Engineer: The target is UPF0102 protein KGQ60_00550 from a Planctomycetota bacterium, with this sequence: MKPWIDRRLHRRYPDRLIDESLGNYGERLAAIFLKRKGYFILEQSFRTRSGEIDIVAVWRKRTVVFVEVKTWQSVLENDGGPADRVDEKKQRKITHTAMVYMKQHRLLGTPGRADVIQIILEDSDGCLSIRHFENAFPAVGSYQMLY

The starting minibinder is: PEEIRIRIVIDDDTVSPEPEDDSKVEIRASLPRRSDDDDDVIVPFWVRTGDGEFIFVFVKIKDDPPPKNLSATVRLDDDDVKAELTAE

In silico complex, binder last:
Amino acid sequence: MKPWIDRRLHRRYPDRLIDESLGNYGERLAAIFLKRKGYFILEQSFRTRSGEIDIVAVWRKRTVVFVEVKTWQSVLENDGGPADRVDEKKQRKITHTAMVYMKQHRLLGTPGRADVIQIILEDSDGCLSIRHFENAFPAVGSYQMLY
Amino acid sequence: PEEIRIRIVIDDDTVSPEPEDDSKVEIRASLPRRSDDDDDVIVPFWVRTGDGEFIFVFVKIKDDPPPKNLSATVRLDDDDVKAELTAE
Repeated sequence: MKPWIDRRLHRRYPDRLIDESLGNYGERLAAIFLKRKGYFILEQSFRTRSGEIDIVAVWRKRTVVFVEVKTWQSVLENDGGPADRVDEKKQRKITHTAMVYMKQHRLLGTPGRADVIQIILEDSDGCLSIRHFENAFPAVGSYQMLY
Repeated sequence: PEEIRIRIVIDDDTVSPEPEDDSKVEIRASLPRRSDDDDDVIVPFWVRTGDGEFIFVFVKIKDDPPPKNLSATVRLDDDDVKAELTAE
């Protein structure tokens, strides 16, 4: 593991704003990260009565990508591992909310996928780790209808 | 290669892409927004013909008194989607 790489990543991203919650900061960083990878951000904080999606983006002009951002501030070294898993209840909420988005925008049948972005902030200034897990979980229940 | 002609109607408060030939073309518009780099307006939308797939396209419109109507030609192929603006 190379901790100096994490510090270099932090230098390329803006600092947390005064009064910005950890979650909001993480979502802002994730959006910047995705734009730099060539994603087009369609929407942030898409909410329905039954769930929310942190970021909705487009990849390669054809795929709608629904992104869950998980942000951690490390106080102690704890080997929780990458947050590449979303529990089954959360998976169902994200899938349902994604279907609502696709229906509202009349995009049913367009390719879609669910991604996770993990952001870890160290308390000792300048350290930032961003990991992007593409297609992080399969459709649960009706997700196949998005194809 | 398939070309789709789209009229972008610009009013004081709105920017709306519309197909010029409506029988075969569907458009699903997103809200316009400003470009990060300049004052230009980005008009994002999805377009398809017939039973085809939706393709995501965005058009960048100069925010220096644009004409009320712009014609955009969207060229669709497997690897590249381009939109060209023509003032009317």

Analyst: Every structure and binding effect here is computed, so each is an informed guess rather than a measurement.

Engineer: The first candidate is I55Y/D63N. Binder Ile55 rests against target Arg62, while Asp63, in a binder loop, has no lasting contact. Any binding penalty?

Analyst: Yes, a predicted penalty, so the starting design remains the incumbent. The candidate finds no reliable binding position, and this pairing cannot tell us which edit is responsible.

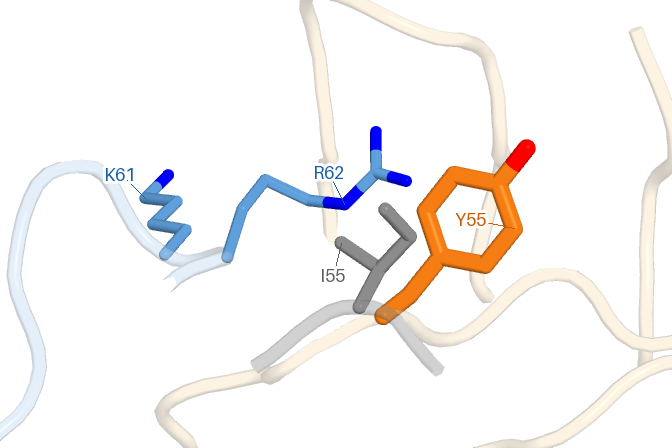
I55Y near target Lys61 and Arg62, with the old side chain gray, the new one orange and target residues blue. These views use one predicted model apiece and draw its polar contacts as dashes; the discussion ignores those that don't recur across predictions.

Engineer: Binder Val41 sits in a strand without consistently touching the target. What happens to binding with V41R?

Analyst: It likely drops sharply, and the placement becomes uncertain. Contacts don't explain this, though replacing a good strand former with a long, charged residue may disturb the binder's own sheet.

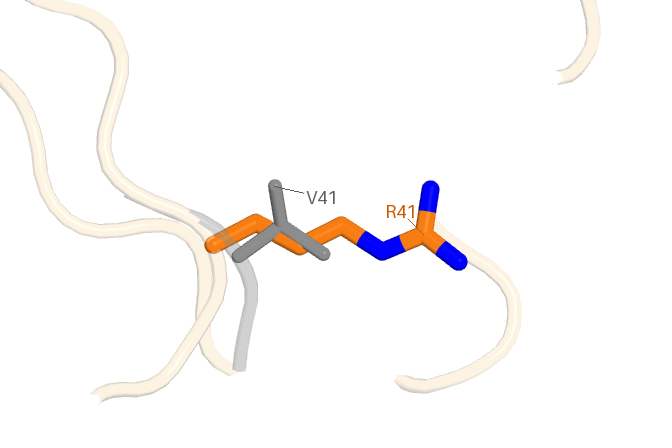
V41R, with no target residue close enough to draw.

Engineer: In another binder strand, Glu53 grazes target Arg62 and Phe54 lies against target Leu107. Is E53F/F54I a tighter or a looser binder?

Analyst: Much looser in the prediction, with no convincing complex. Losing the aromatic ring beside Leu107 could matter, but so could the new bulk at 53.

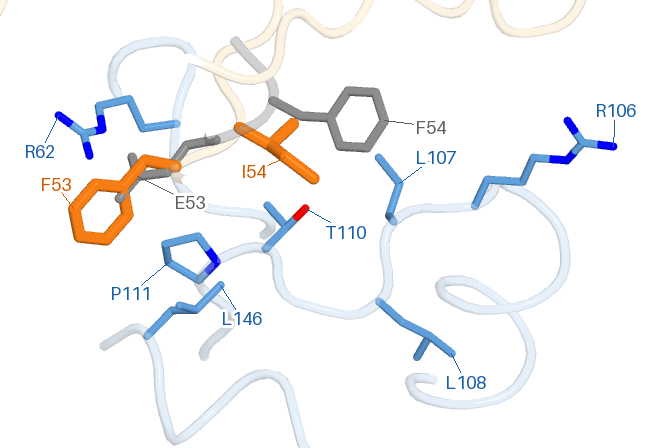
E53F/F54I with target residues including Arg62, Leu107 and Thr110.

Engineer: Binder Ser71 is a strand residue with no regular partner on the target. Does S71R carry a penalty?

Analyst: None is predicted, and no bonus either, so the incumbent stays. Arg71 also makes no lasting contact, which probably explains the tolerance. Elsewhere, binder Arg33 gains a hydrogen bond to the backbone of target Leu42, without evident benefit.

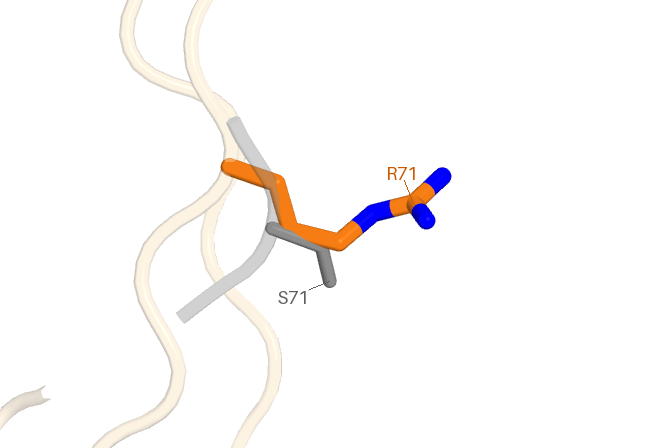
S71R, with no target residue within drawing range.

Engineer: Binder Asp78, in a loop, hydrogen-bonds through its backbone to target Arg62. What does D78R do to binding?

Analyst: It likely falls steeply, and no dependable arrangement emerges. Arginine could in principle keep a backbone bond, so the trouble may be positive charge brought close to Arg62.

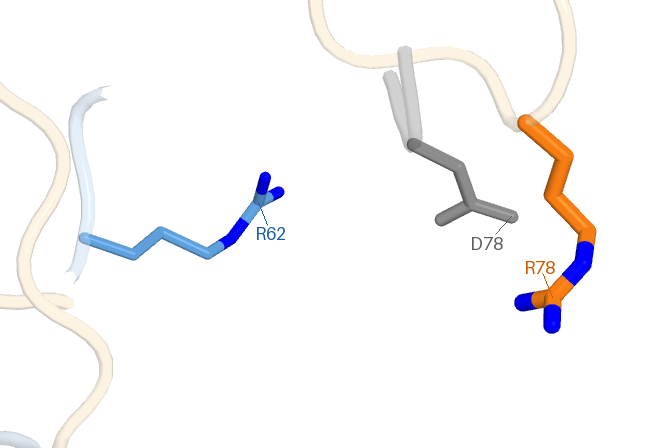
D78R beside target Arg62, with the variant overlaid on the earlier design's pose.

Engineer: Binder Pro44, within a strand, presses on target Phe40. Tighter or looser with P44I?

Analyst: Far looser, as modelled, and the binder has no settled position. Isoleucine suits an aromatic neighbor chemically, but its branched side chain may be too bulky for this spot.

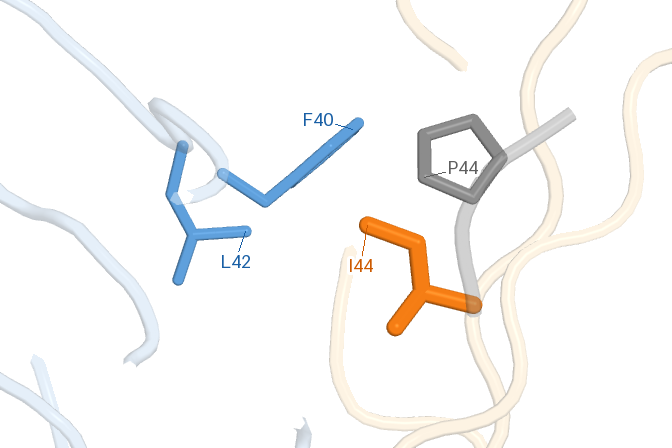
P44I with target Phe40 and Leu42.

Engineer: Binder Arg28, on a strand, lies against target Arg106 despite their shared charge. Any penalty from R28E?

Analyst: Yes, a large predicted one, with no trustworthy docking. Opposite charges look attractive on paper, but arginines can stack against each other, and that packing may be worth more here.

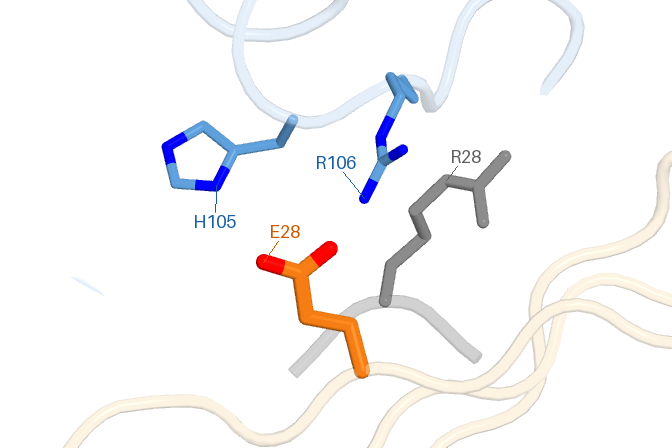
R28E near target His105 and Arg106, superimposed on the earlier design's pose.

Engineer: Binder Phe56 touches target Phe40, Leu42, Val58 and Lys61, and its strand backbone hydrogen-bonds to that of Lys61. What happens with F56M?

Analyst: Binding likely goes far down, and the complex becomes doubtful. Methionine is hydrophobic too, but a flexible chain probably cannot cover this patch as a broad, rigid ring does.

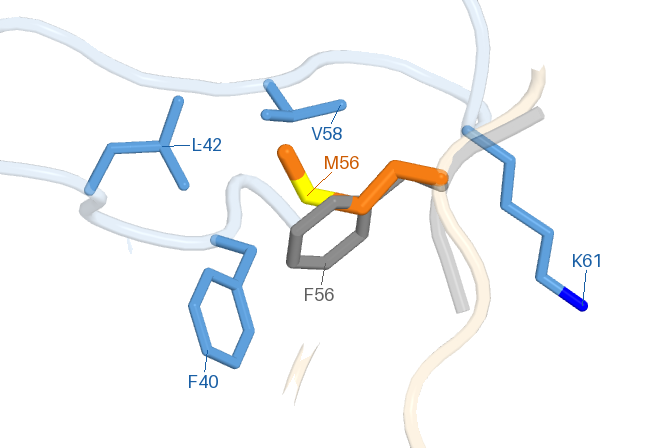
F56M among target Phe40, Leu42, Val58 and Lys61, placed on the earlier design's pose.

Engineer: Back to binder Glu53, which only brushes target Arg62. Is E53I tighter or looser?

Analyst: Neither; predicted affinity roughly matches the incumbent, which stays. Ile53 leans on Arg62, perhaps trading weak charge attraction for modest packing. The acid seems dispensable, which casts some suspicion on F54I in the earlier pair, although phenylalanine at 53 remains untested alone.

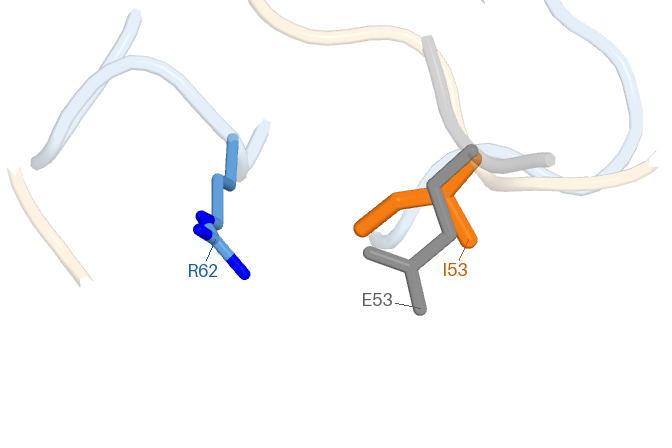
E53I next to target Arg62.

Engineer: F56Q also replaces the binder ring that meets target Phe40, Leu42, Val58 and Lys61. Is there a penalty?

Analyst: Yes, a heavy one is predicted, again without a credible bound position. A polar amide is a poor match for this greasy surface. Together with methionine, it suggests that the ring itself matters.

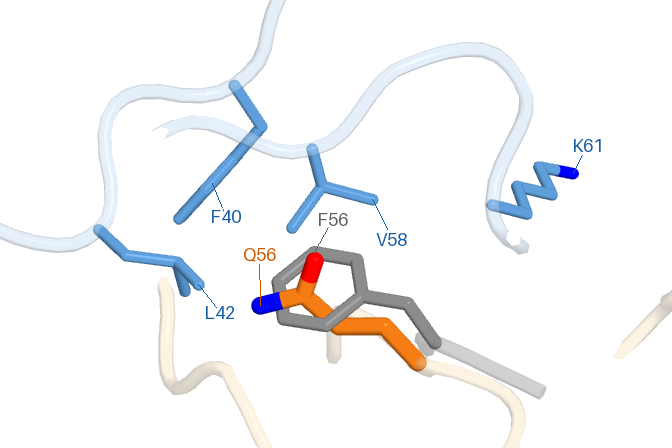
F56Q with target Phe40, Leu42, Val58 and Lys61, shown on the earlier design's pose.

Engineer: What happens to binding with P44A, at the binder proline that contacts target Phe40?

Analyst: It likely goes up, and this candidate becomes the incumbent. Ala44 still touches Phe40. Binder Arg28 gains a hydrogen bond to the backbone of target Arg106, and binder Ala29 now meets target His105 and Leu107. Meanwhile, binder Arg33 loses its bond to the target Ile41 backbone, and binder Asp36 its salt bridge to target Lys35. Alanine may let the binder settle differently while staying small enough to fit.

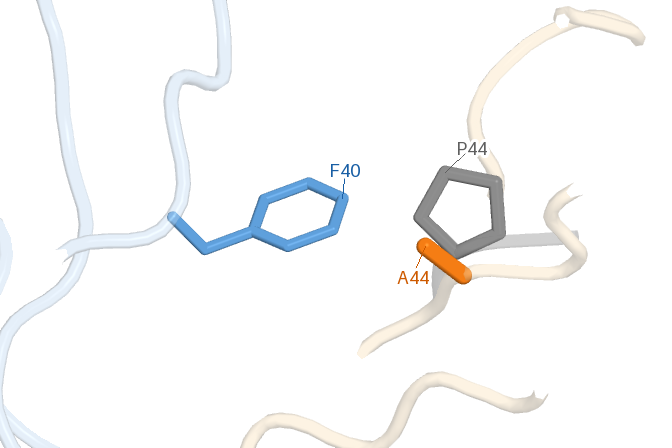
P44A beside target Phe40.

Engineer: Binder Arg28 now both packs against and hydrogen-bonds to target Arg106, and Leu31, on the same binder strand, contacts target Phe40 and Leu42. Is R28E/L31F tighter or looser?

Analyst: Much looser, by prediction. Glu28 forms a salt bridge with Arg106 but gives up the packing and the hydrogen bond to its backbone. Phe31 keeps Leu42 and reaches target His105, yet leaves Phe40, and binder Ala29 loses target Leu107. Either edit could be costly, but the salt bridge evidently isn't enough.

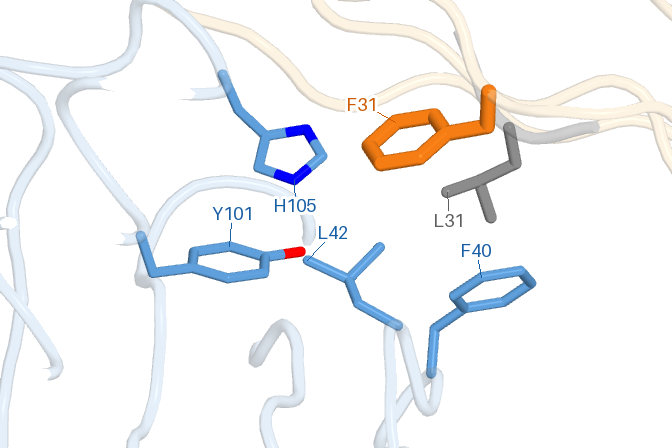
L31F with target Phe40, Leu42, Tyr101 and His105.

Engineer: Binder Ala29 touches target His105, in a helix, and Leu107, in the loop after it. Binder Ile55 rests on target Arg62. Any penalty from A29S/I55Y?

Analyst: None; it's a predicted bonus, and both edits join the incumbent. Ser29 lets go of Leu107 but stays against His105 and hydrogen-bonds to it. Tyr55 lies on Arg62, and binder Phe54 gains a backbone hydrogen bond to Arg62 and contact with target Gly109. A small hydroxyl suits histidine, and aromatic rings suit arginine, but neither edit can take sole credit. I55Y fared worse alongside D63N, so its partner or the background apparently matters.

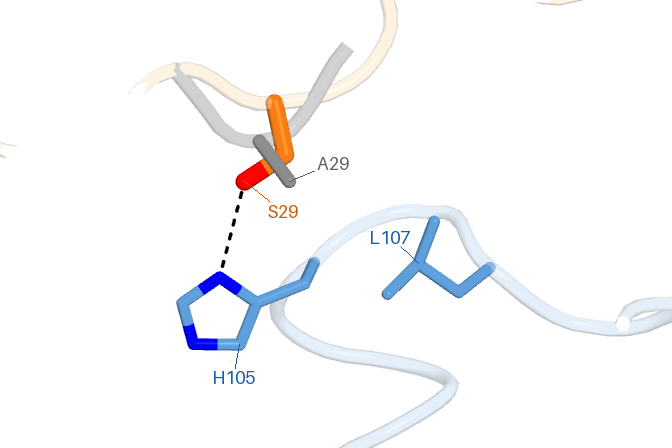
A29S with target His105 and Leu107.

Engineer: Binder Ala44 sits against target Phe40. What does A44V do to binding?

Analyst: It likely plunges, leaving the placement unresolved. Valine and isoleucine both branch right beside the backbone, while proline and alanine do not, so crowding is a plausible explanation for both losses.

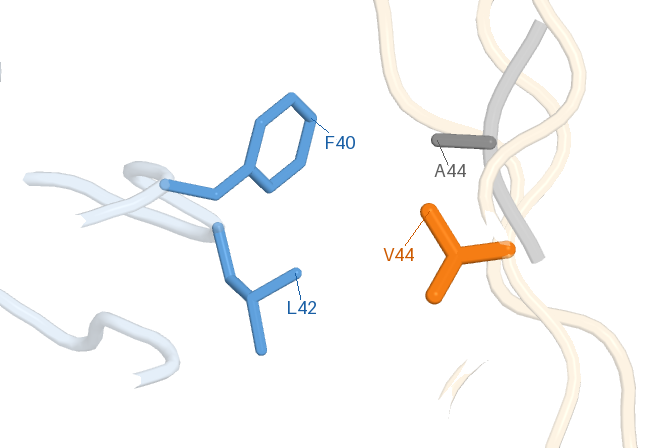
A44V near target Phe40 and Leu42.

Engineer: Binder Pro67 is in a loop and has no persistent target contact. Tighter or looser with P67N?

Analyst: Far looser in the computed complex. Asn67 has no partner either, yet binder Ser29 stops packing on target His105, binder Phe54 leaves target Gly109, and binder Arg34 loses a hydrogen bond to the target Ile41 backbone. The effect looks indirect; proline may stiffen a loop that keeps the strands in position.

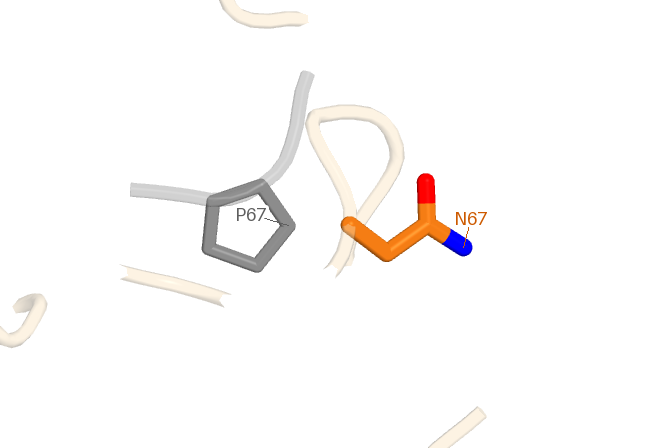
P67N, with the old binder overlaid on the new pose and no target residue near enough to draw.

Engineer: Binder Phe58, in the same strand as Phe56, contacts target Phe40. Does F58P bring a penalty?

Analyst: No, it brings a predicted gain and becomes the incumbent. Pro58 keeps Phe40 and also reaches target Lys61, while binder Arg28 adds a hydrogen bond from its own backbone to target Arg106. Proline often disrupts strands, but here its compact ring may allow a closer fit.

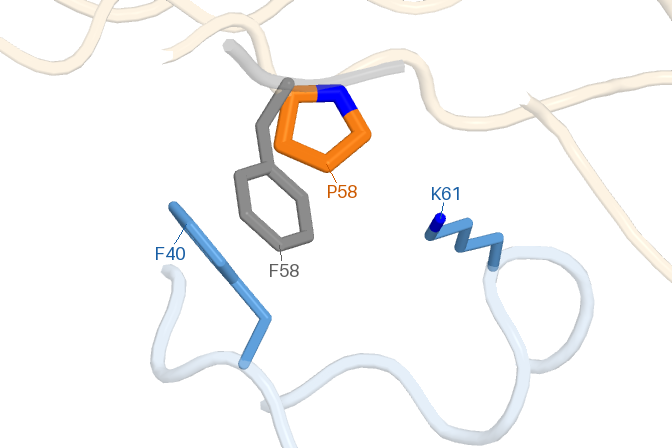
F58P with target Phe40 and Lys61.

Engineer: Neither binder Arg7, in a strand, nor binder Arg33, in a loop, holds a stable target contact in the incumbent. What happens with R7A/R33V?

Analyst: Binding likely goes down. The replacements make no lasting contacts either, but binder Ile27 and Arg28 lose their backbone hydrogen bonds to target Arg106, as does binder Phe54 to target Arg62. Local contacts don't explain that shift, and the two edits can't be separated.

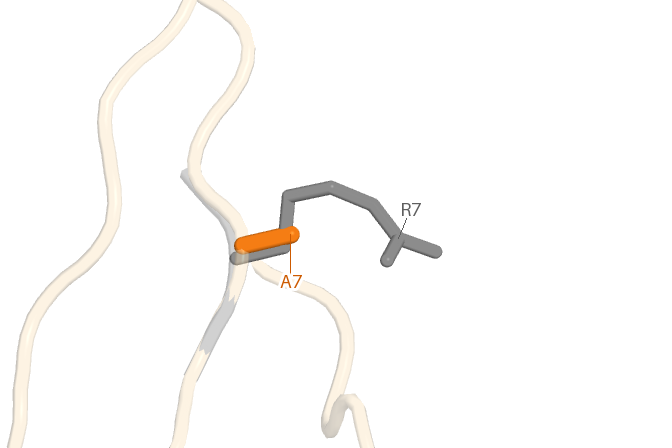
R7A, with no target residue close enough to show.

Engineer: Binder Leu31 nestles against target Phe40 and Leu42. Is L31Q tighter or looser?

Analyst: Much looser, as predicted. Gln31 makes no consistent contact, and target Arg106 loses its salt bridge with binder Glu26 and its bonds to the backbone of binder Ile27 and Arg28. Binder Arg33 regains its bond to the target Ile41 backbone, which doesn't compensate. Leucine's hydrophobic fit probably anchors this whole strand.

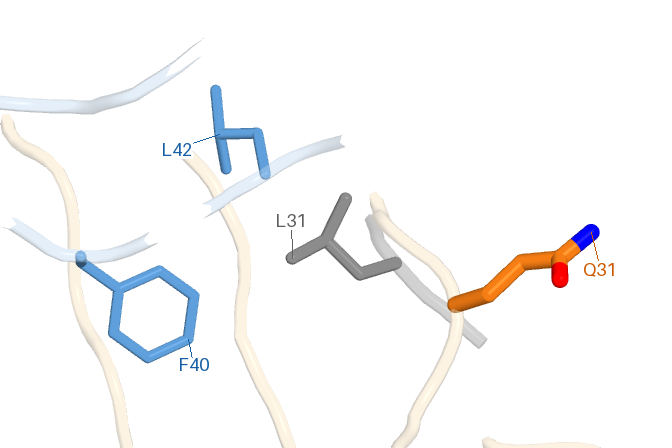
L31Q beside target Phe40 and Leu42.

Engineer: Which design comes out best overall?

Analyst: The incumbent carrying A29S/P44A/I55Y/F58P. It is predicted to bind far better than the start, with a confidently modelled interface. Its sequence is: PEEIRIRIVIDDDTVSPEPEDDSKVEIRSSLPRRSDDDDDVIVAFWVRTGDGEFYFVPVKIKDDPPPKNLSATVRLDDDDVKAELTAE

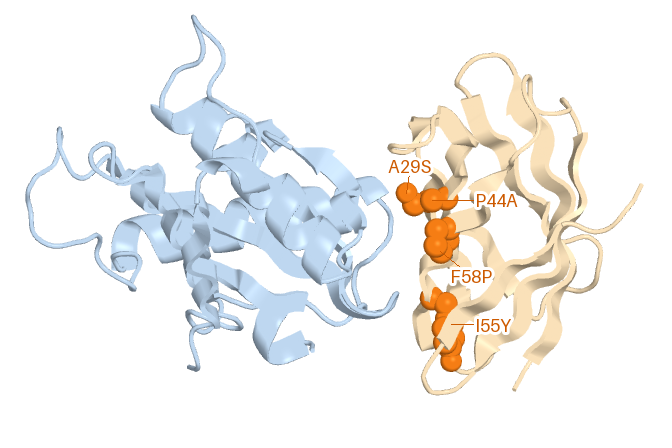
The whole final complex, with the target pale blue, the binder pale orange and side chains that differ from the start as orange spheres.

Engineer: So what does this target want from a binder?

Analyst: The predictions favor close hydrophobic coverage of target Phe40, Leu42 and Val58. On the binder, that means an aromatic ring at 56, leucine at 31, and compact residues nearby, alanine at 44 and proline at 58. Binder Trp46 and Phe54 cover target Leu107 and Thr110, although Trp46 is never edited and Phe54 never alone.

Around that core, they favor hydrogen bonds and packing against the target's basic residues. Binder Glu26, Ile27 and Arg28 hold target Arg106, with arginine preferred at 28 despite the like charge. Binder Ser29 meets target His105 and Tyr55 meets target Arg62, edits that help as a pair. The backbones of binder Phe54, Phe56 and Val81 bond to target Arg62 or Lys61, with salt bridges from binder Glu53 and Asp80 alongside.

They disfavor branched side chains at binder position 44, flexible or polar replacements at 56, glutamine at 31, and charge reversal at 28 or 78. They also favor keeping binder Val41 and Pro67, which seem to support the interface without steadily touching the target.